# Changing a minibinder against Allergen Asp f 15

The target is Allergen Asp f 15, from Ajellomycetaceae.

Target sequence: MKSSILSTAVLLLSLSKLALFQQVMPVTYDENYDNGHMDLLTTACSDGSNGLVTKGFNVTGDLPTFPGVGAAFSVEGWNSSNCGKCYKLTFKHTGMAMPVIAIDQAGNGFNIAKAAMDQLTGGRATDLGNVSMAVIEAATGDCWM

Starting binder sequence: GPEDLLDAGSPKEMRRLMRDQMNARVEAQLAAEGETDPARREARRGELYRELSAEYRPYKDESRRRLEAQ

Predicted starting complex, target first:
């Protein structure tokens, strides 16, 4: 009885905390990420122990979620421990979501392939340019990494 | 050319410069070669990026080392 009451209170607090894990971030696009031949050596997630080249990926087109790739807020510079992380981006207006692999350094939010922005916005990347999206870190398996 | 990476003021600028130069050189070379078949042109594009990657790699590595030493 007393154990169950404590478990319920902890569960409720945990659910409230999980609801606060969703973050809204600005998302822009860059057609360089649409280039499936783009050499990952030109990115912050190139070589080094955390790099994607070290893990056997050579170009953007090698990544399983391509064109769902881009620069991410969490990549602070070369060889970031956040290289290769999987994010689920959701554009709330359309309800569309897709997995995006972090491959490069961004300052704030995400900068993704134009094709990825069009998939999320229903073809409105050029019209919108910079949109707010819901972001959550996903398991690596959700990006087939 | 690729030696220009050694004068970049930051790692982010160096990576942007490398990307911009490689893109420009690939498109210029494809235009000069004149291949019009889409499949052969796309295959050629991939080859050019691979060749340029090998050319740029030592300069990228040296530029990073110099910037990290600052």

Every structure and every effect on binding described here comes from computation, not from experiment.

## p.Glu42Asp

Problem: In the starting binder, Glu42 in helix 3 becomes aspartate. What happens to predicted binding?

Solution: It is improved, and this mutant becomes the running best. Glu42 hydrogen-bonds to target His37. Asp42 keeps that bond, adds a backbone hydrogen bond and packs against the histidine. The shorter side chain may allow a closer fit with the same charge.

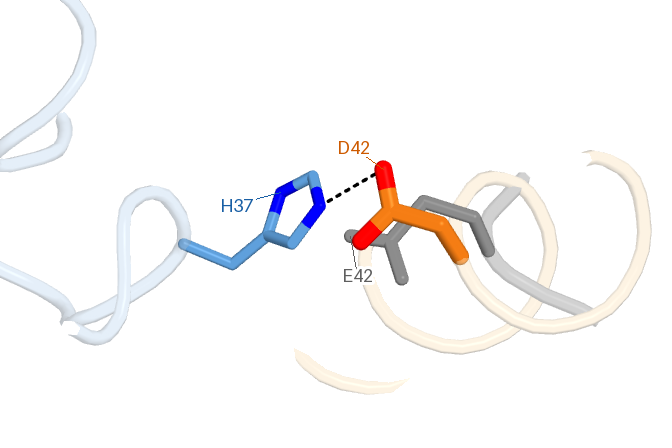
The p.Glu42Asp change beside target His37, with the old side chain gray, the new one orange and the target blue. Each close-up shows one of several predicted models, with close polar atoms joined by dashes; the text counts only contacts that most of the models share.

## p.Arg15Leu

Problem: How does the running best fare with leucine replacing Arg15 in helix 2?

Solution: It ranks far worse. Arg15 lies against target Thr42, Thr43 and Ala44 and hydrogen-bonds to target Gln105. The mutant cannot be placed reliably on the target, perhaps because leucine lacks arginine's reach and polar tip.

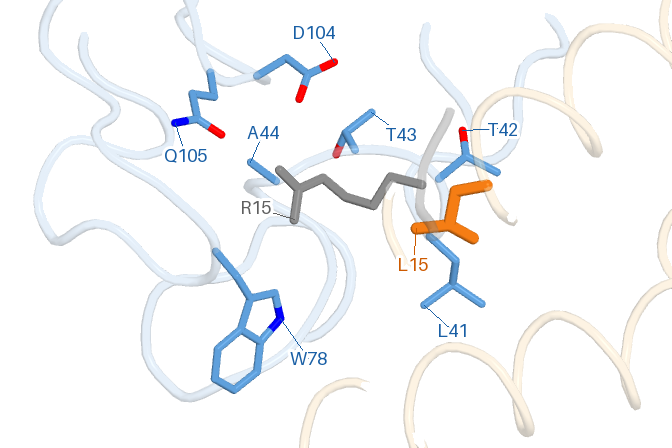
The p.Arg15Leu change near target Thr42, Thr43, Ala44 and Gln105.

## p.Gly46Ser

Problem: Binder Gly46, in helix 3, becomes serine. What is the predicted effect?

Solution: It is strongly negative. Gly46 only grazes target His37, and with serine no dependable binding arrangement emerges. There may be too little room for even a small side chain.

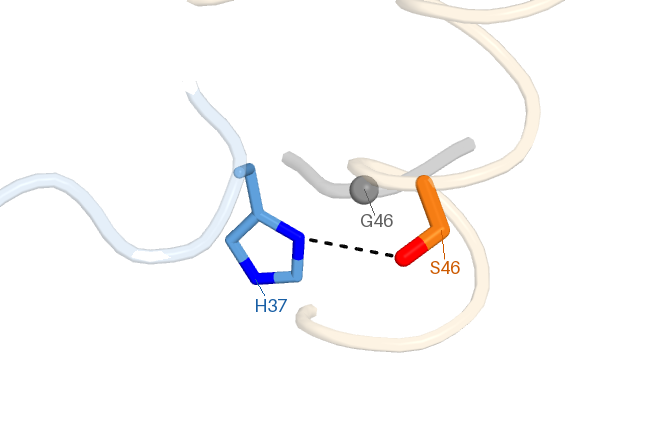
The p.Gly46Ser change beside target His37.

## p.Arg19Val

Problem: What follows when valine replaces binder Arg19 in helix 2?

Solution: Predicted affinity is much lower. Arg19 packs against target Asn32, Met38 and Thr42, hydrogen-bonds to that threonine's backbone and side chain, and forms a salt bridge with target Asp104. The mutant's placement is uncertain, but a short, nonpolar side chain cannot supply those polar bonds.

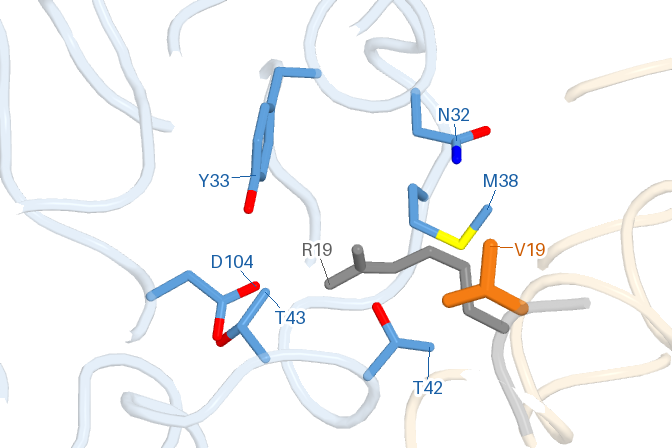
The p.Arg19Val change among target Asn32, Met38, Thr42 and Asp104.

## p.Arg45Ala

Problem: Binder Arg45, in helix 3, becomes alanine. How does the modelled interaction respond?

Solution: It gets much stronger, and the change joins p.Glu42Asp in the running best. Arg45 packs against target His37, whereas Ala45 hardly reaches it. Less contact does not itself explain the gain. Possibly the long, charged side chain crowds the histidine or is costly to hold still.

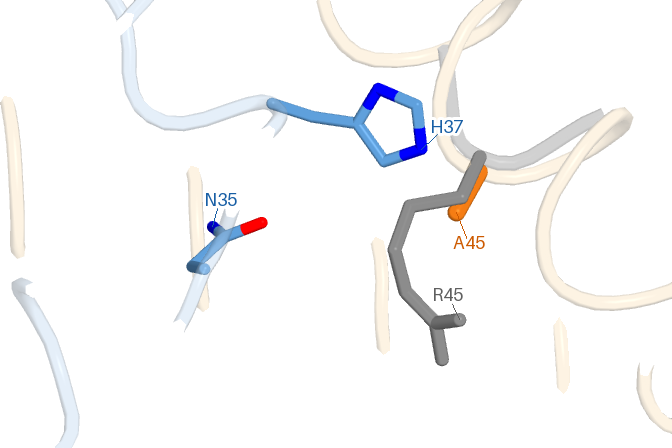
The p.Arg45Ala change near target Asn35 and His37.

## p.Asp42Tyr

Problem: How does a mutant with tyrosine in place of binder Asp42 rank?

Solution: It ranks far worse. Tyr42 keeps the packing and backbone hydrogen bond with target His37 but loses the other hydrogen bond.

Contacts also shift elsewhere. Binder Arg15 gives up target Ala44 and Gln105 for a bond to the backbone of target Thr42, and binder Met18 leaves target Leu41. Binder Arg16 gains a salt bridge with target Asp30, and binder Asn23 a hydrogen bond to target Asn35. The bulky ring may nudge the binder into a poorer fit despite these additions.

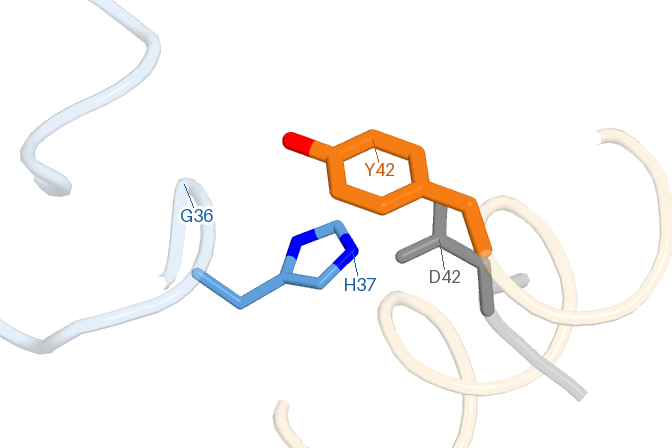
The p.Asp42Tyr change beside target Gly36 and His37.

## p.Glu68Gln

Problem: What does glutamine in place of binder Glu68, in helix 3, do to predicted binding?

Solution: Predicted binding is reduced. Both residues merely brush target Trp78, so the contacts offer no explanation. The lost negative charge may matter indirectly.

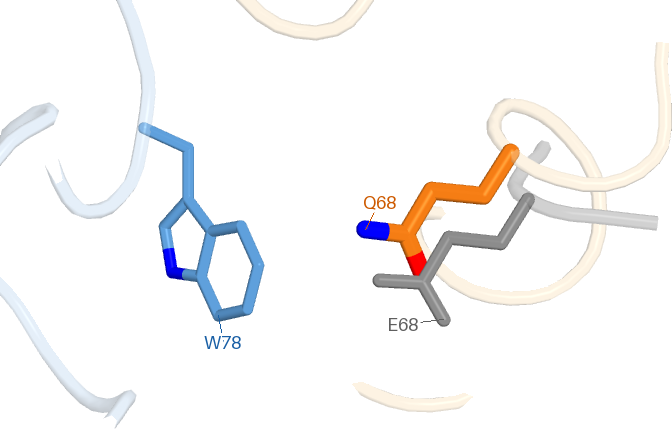
The p.Glu68Gln change near target Trp78.

## p.Arg19Tyr and p.Gly46Glu

Problem: Binder Arg19 becomes tyrosine while binder Gly46 becomes glutamate. What is the combined result?

Solution: The predicted effect is strongly negative, and no reliable complex emerges. Tyrosine cannot reproduce arginine's salt bridge with target Asp104, and glutamate adds bulk near target His37. Either or both could be responsible, since this mutant does not separate them.

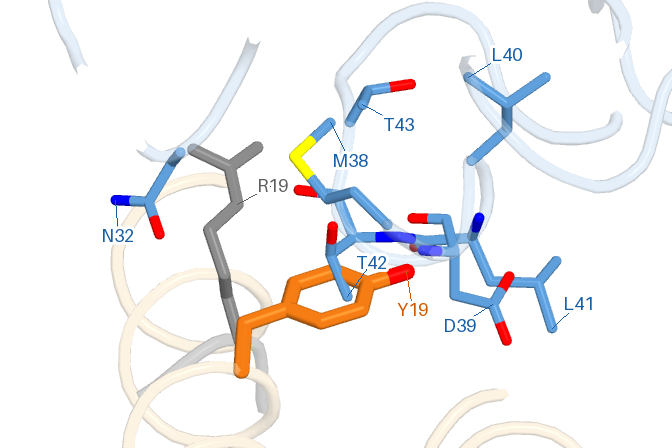
The p.Arg19Tyr change, with the mutant laid onto the earlier design's pose, near target Asn32, Met38 and Thr42.

## p.Lys12Arg

Problem: Arginine replaces binder Lys12 in helix 2. What happens to predicted affinity?

Solution: It is higher, and the change is carried into the running best. Lys12 only skims target Gln105, while Arg12 packs against it. Arginine's longer reach and flat guanidinium group probably offer the glutamine more surface.

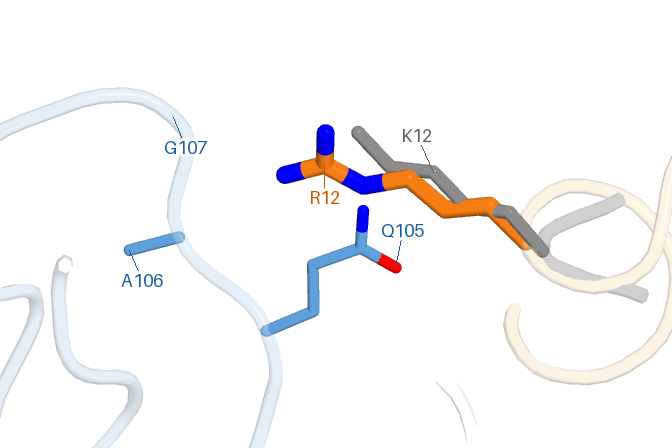
The p.Lys12Arg change beside target Gln105, Ala106 and Gly107.

## p.Arg12Glu

Problem: What if binder Arg12 now becomes glutamate?

Solution: The modelled interaction gets weaker. Like lysine, Glu12 makes only marginal contact with target Gln105. Since a positive and a negative residue both trail arginine, reach and shape seem to matter beyond charge alone.

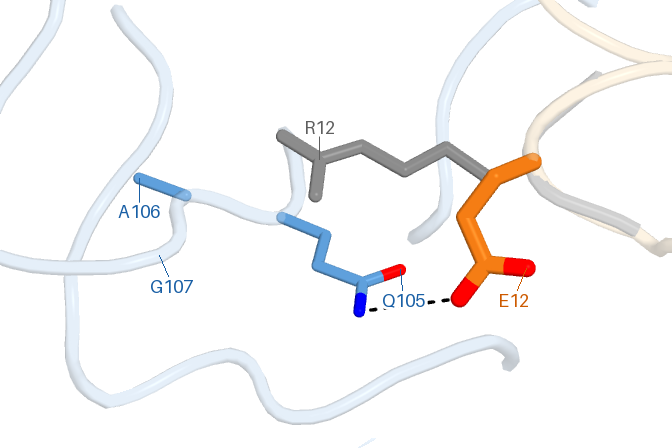
The p.Arg12Glu change beside target Gln105, Ala106 and Gly107.

## p.Gly46Val

Problem: How does valine fare in place of binder Gly46?

Solution: Predicted binding is greatly reduced. Glycine just reaches target His37, while the valine mutant has no trustworthy placement. Polar serine and nonpolar valine behave alike, which suggests that the limit is space.

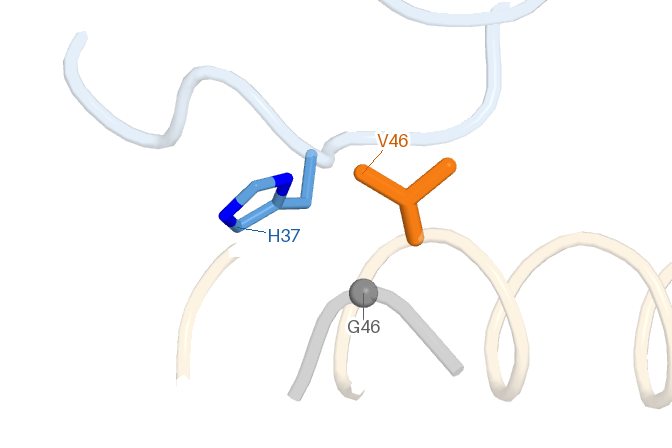
The p.Gly46Val change next to target His37.

## p.Asp42Glu

Problem: Binder Asp42 returns to glutamate, now with Ala45 and Arg12 present. How does this mutant rank?

Solution: It ranks far worse. Here Glu42 makes the same kinds of hydrogen bond and packing contact with target His37 as Asp42, so the contacts do not explain the gap. The extra methylene may bring strain or flexibility. Aspartate is preferred in both backgrounds.

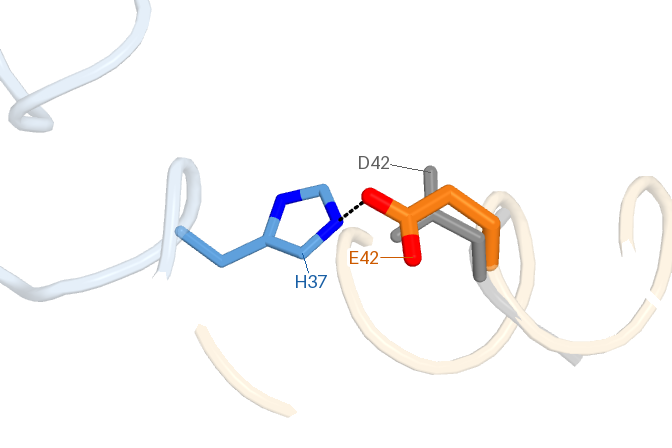
The p.Asp42Glu change next to target His37.

## p.Arg15Ile

Problem: What is the predicted effect of exchanging binder Arg15 for isoleucine?

Solution: The effect is large and negative. Arginine's packing along target Thr42 to Ala44 and its bond to target Gln105 shrink to a glancing contact with that threonine. Packing is also lost between binder Met18 and target Thr42, binder Met22 and target Asp39, and binder Asp42 and target His37.

Binder Lys60 gains a salt bridge with target Asp39 and packing against target Thr42, apparently without compensating. As with leucine, a shorter hydrophobic residue seems unable to span this polar surface.

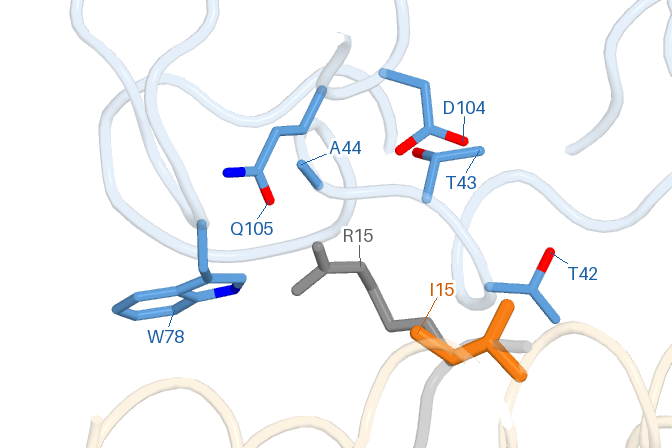
The p.Arg15Ile change near target Thr42, Thr43, Ala44 and Gln105.

## p.Arg19Ala

Problem: Binder Arg19 becomes alanine. How does the modelled interaction respond?

Solution: It gets much weaker, and the binder's position becomes uncertain. A methyl group is unlikely to clash, so the probable cause is the absence of arginine's contacts, including those with target Thr42 and Asp104.

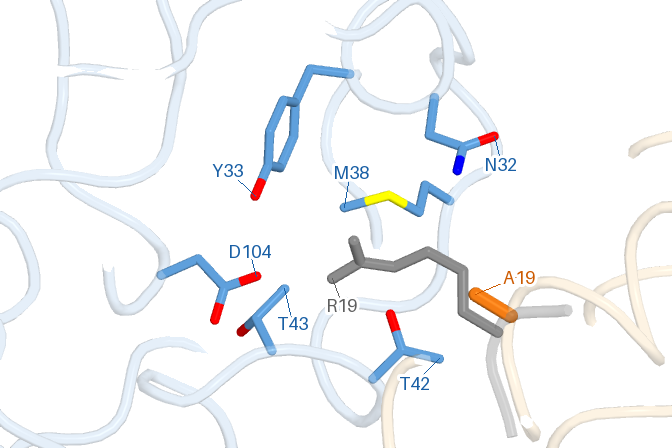
The p.Arg19Ala change among target Asn32, Met38, Thr42 and Asp104.

## p.Asp42Ser

Problem: What happens with serine in place of binder Asp42?

Solution: Predicted affinity is much lower. Ser42 keeps both hydrogen bonds to target His37 but no longer packs against it, and it carries no charge. Together with tyrosine and glutamate, this suggests a preference for a side chain that is both short and acidic.

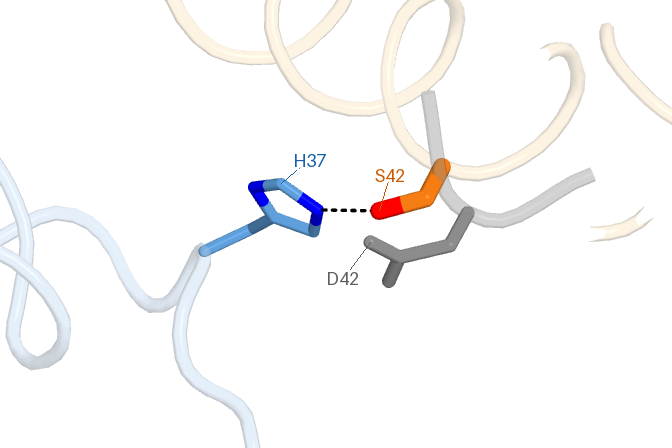
The p.Asp42Ser change beside target His37.

## p.Arg19Gln

Problem: Where does a mutant with glutamine replacing binder Arg19 rank?

Solution: It ranks far worse than the running best. Gln19 still packs against target Met38 and Thr42 and keeps both hydrogen bonds to the threonine. It loses target Asn32 and the salt bridge with target Asp104, while binder Met22 leaves target Asp39. Those hydrogen bonds appear insufficient without arginine's charge and length.

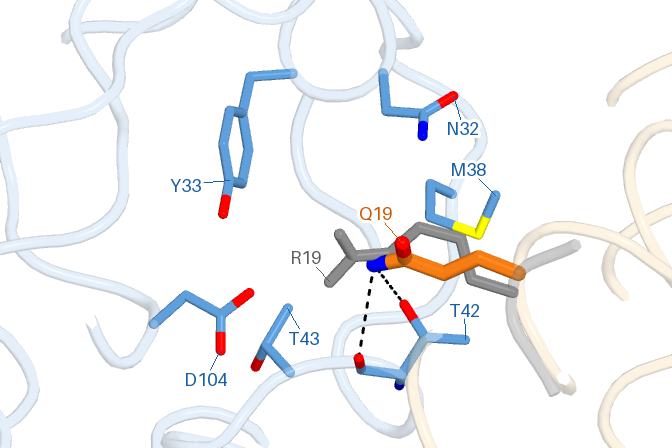
The p.Arg19Gln change among target Asn32, Met38, Thr42 and Asp104.

## p.Arg19Leu

Problem: What does leucine in place of binder Arg19 do to predicted binding?

Solution: Predicted binding is sharply reduced. Leu19 preserves the packing against target Asn32, Met38 and Thr42, but makes neither the hydrogen bonds nor the salt bridge. Every replacement tried here lacks a positive charge, which points to the pairing with target Asp104 as a likely requirement.

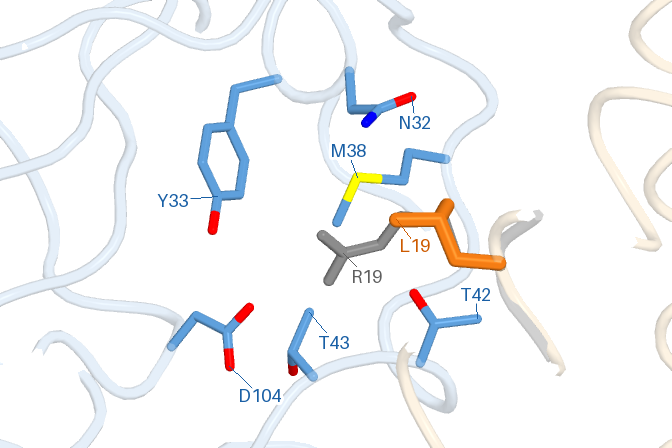
The p.Arg19Leu change among target Asn32, Met38, Thr42 and Asp104.

## p.Tyr49Met and p.Lys60Tyr

Problem: In binder helix 3, Tyr49 becomes methionine and Lys60 becomes tyrosine. What is the combined result?

Solution: The predicted effect is positive, and both changes enter the running best. Met49 keeps the packing against target His37 but loses tyrosine's hydrogen bond to target Asn35. Tyr60 still rests on target Leu41, and trades lysine's salt bridge with target Asp47 for packing against that residue and hydrogen bonds to target Ser46 and Asp47. Binder Arg64 also loses its salt bridge with target Asp47.

The ring and hydroxyl of Tyr60 may suit this loop, but neither change is tested alone, so the credit belongs to the pair.

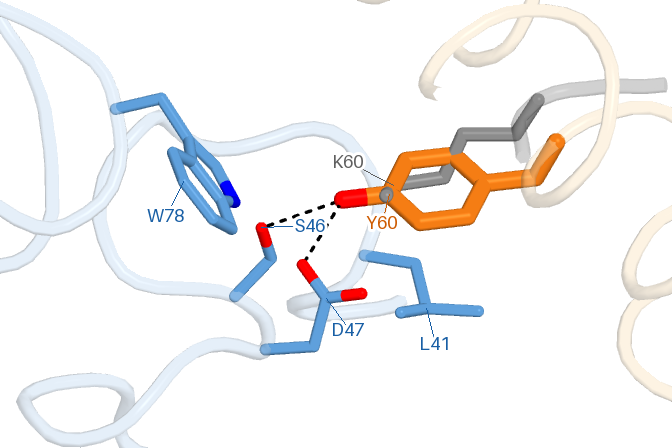
The p.Lys60Tyr change near target Leu41, Ser46, Asp47 and Trp78.

## p.Lys12Arg, p.Glu42Asp, p.Arg45Ala, p.Tyr49Met and p.Lys60Tyr together

The overall best design carries these five changes. It ranks far better than the start, and its interface is predicted with confidence.

Final binder sequence: GPEDLLDAGSPREMRRLMRDQMNARVEAQLAAEGETDPARRDARAGELMRELSAEYRPYYDESRRRLEAQ

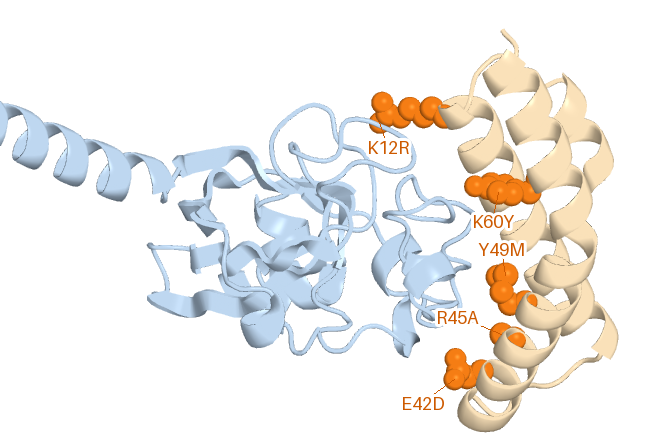
The whole final complex, with the target pale blue, the binder pale orange and the side chains that differ from the start as orange spheres.

## What this target wants from a binder

On binder helix 2, the predictions favor arginine at three positions. Arg19 links target Thr42 and Asp104, Arg15 spans target Thr42 to Ala44 and reaches Gln105, and Arg12 adds packing against that glutamine.

Around target His37, they favor compact residues on binder helix 3: aspartate at 42, alanine at 45 and glycine at 46. Binder Met49 and Tyr60 are favored as a pair, with the methionine against target His37 and the tyrosine engaging target Leu41, Ser46 and Asp47.

The predictions argue most strongly against neutral replacements for binder Arg15 or Arg19, a side chain at binder position 46, and longer or uncharged residues at binder position 42. They also disfavor arginine at binder position 45 and, less sharply, glutamate at 12 and glutamine at 68.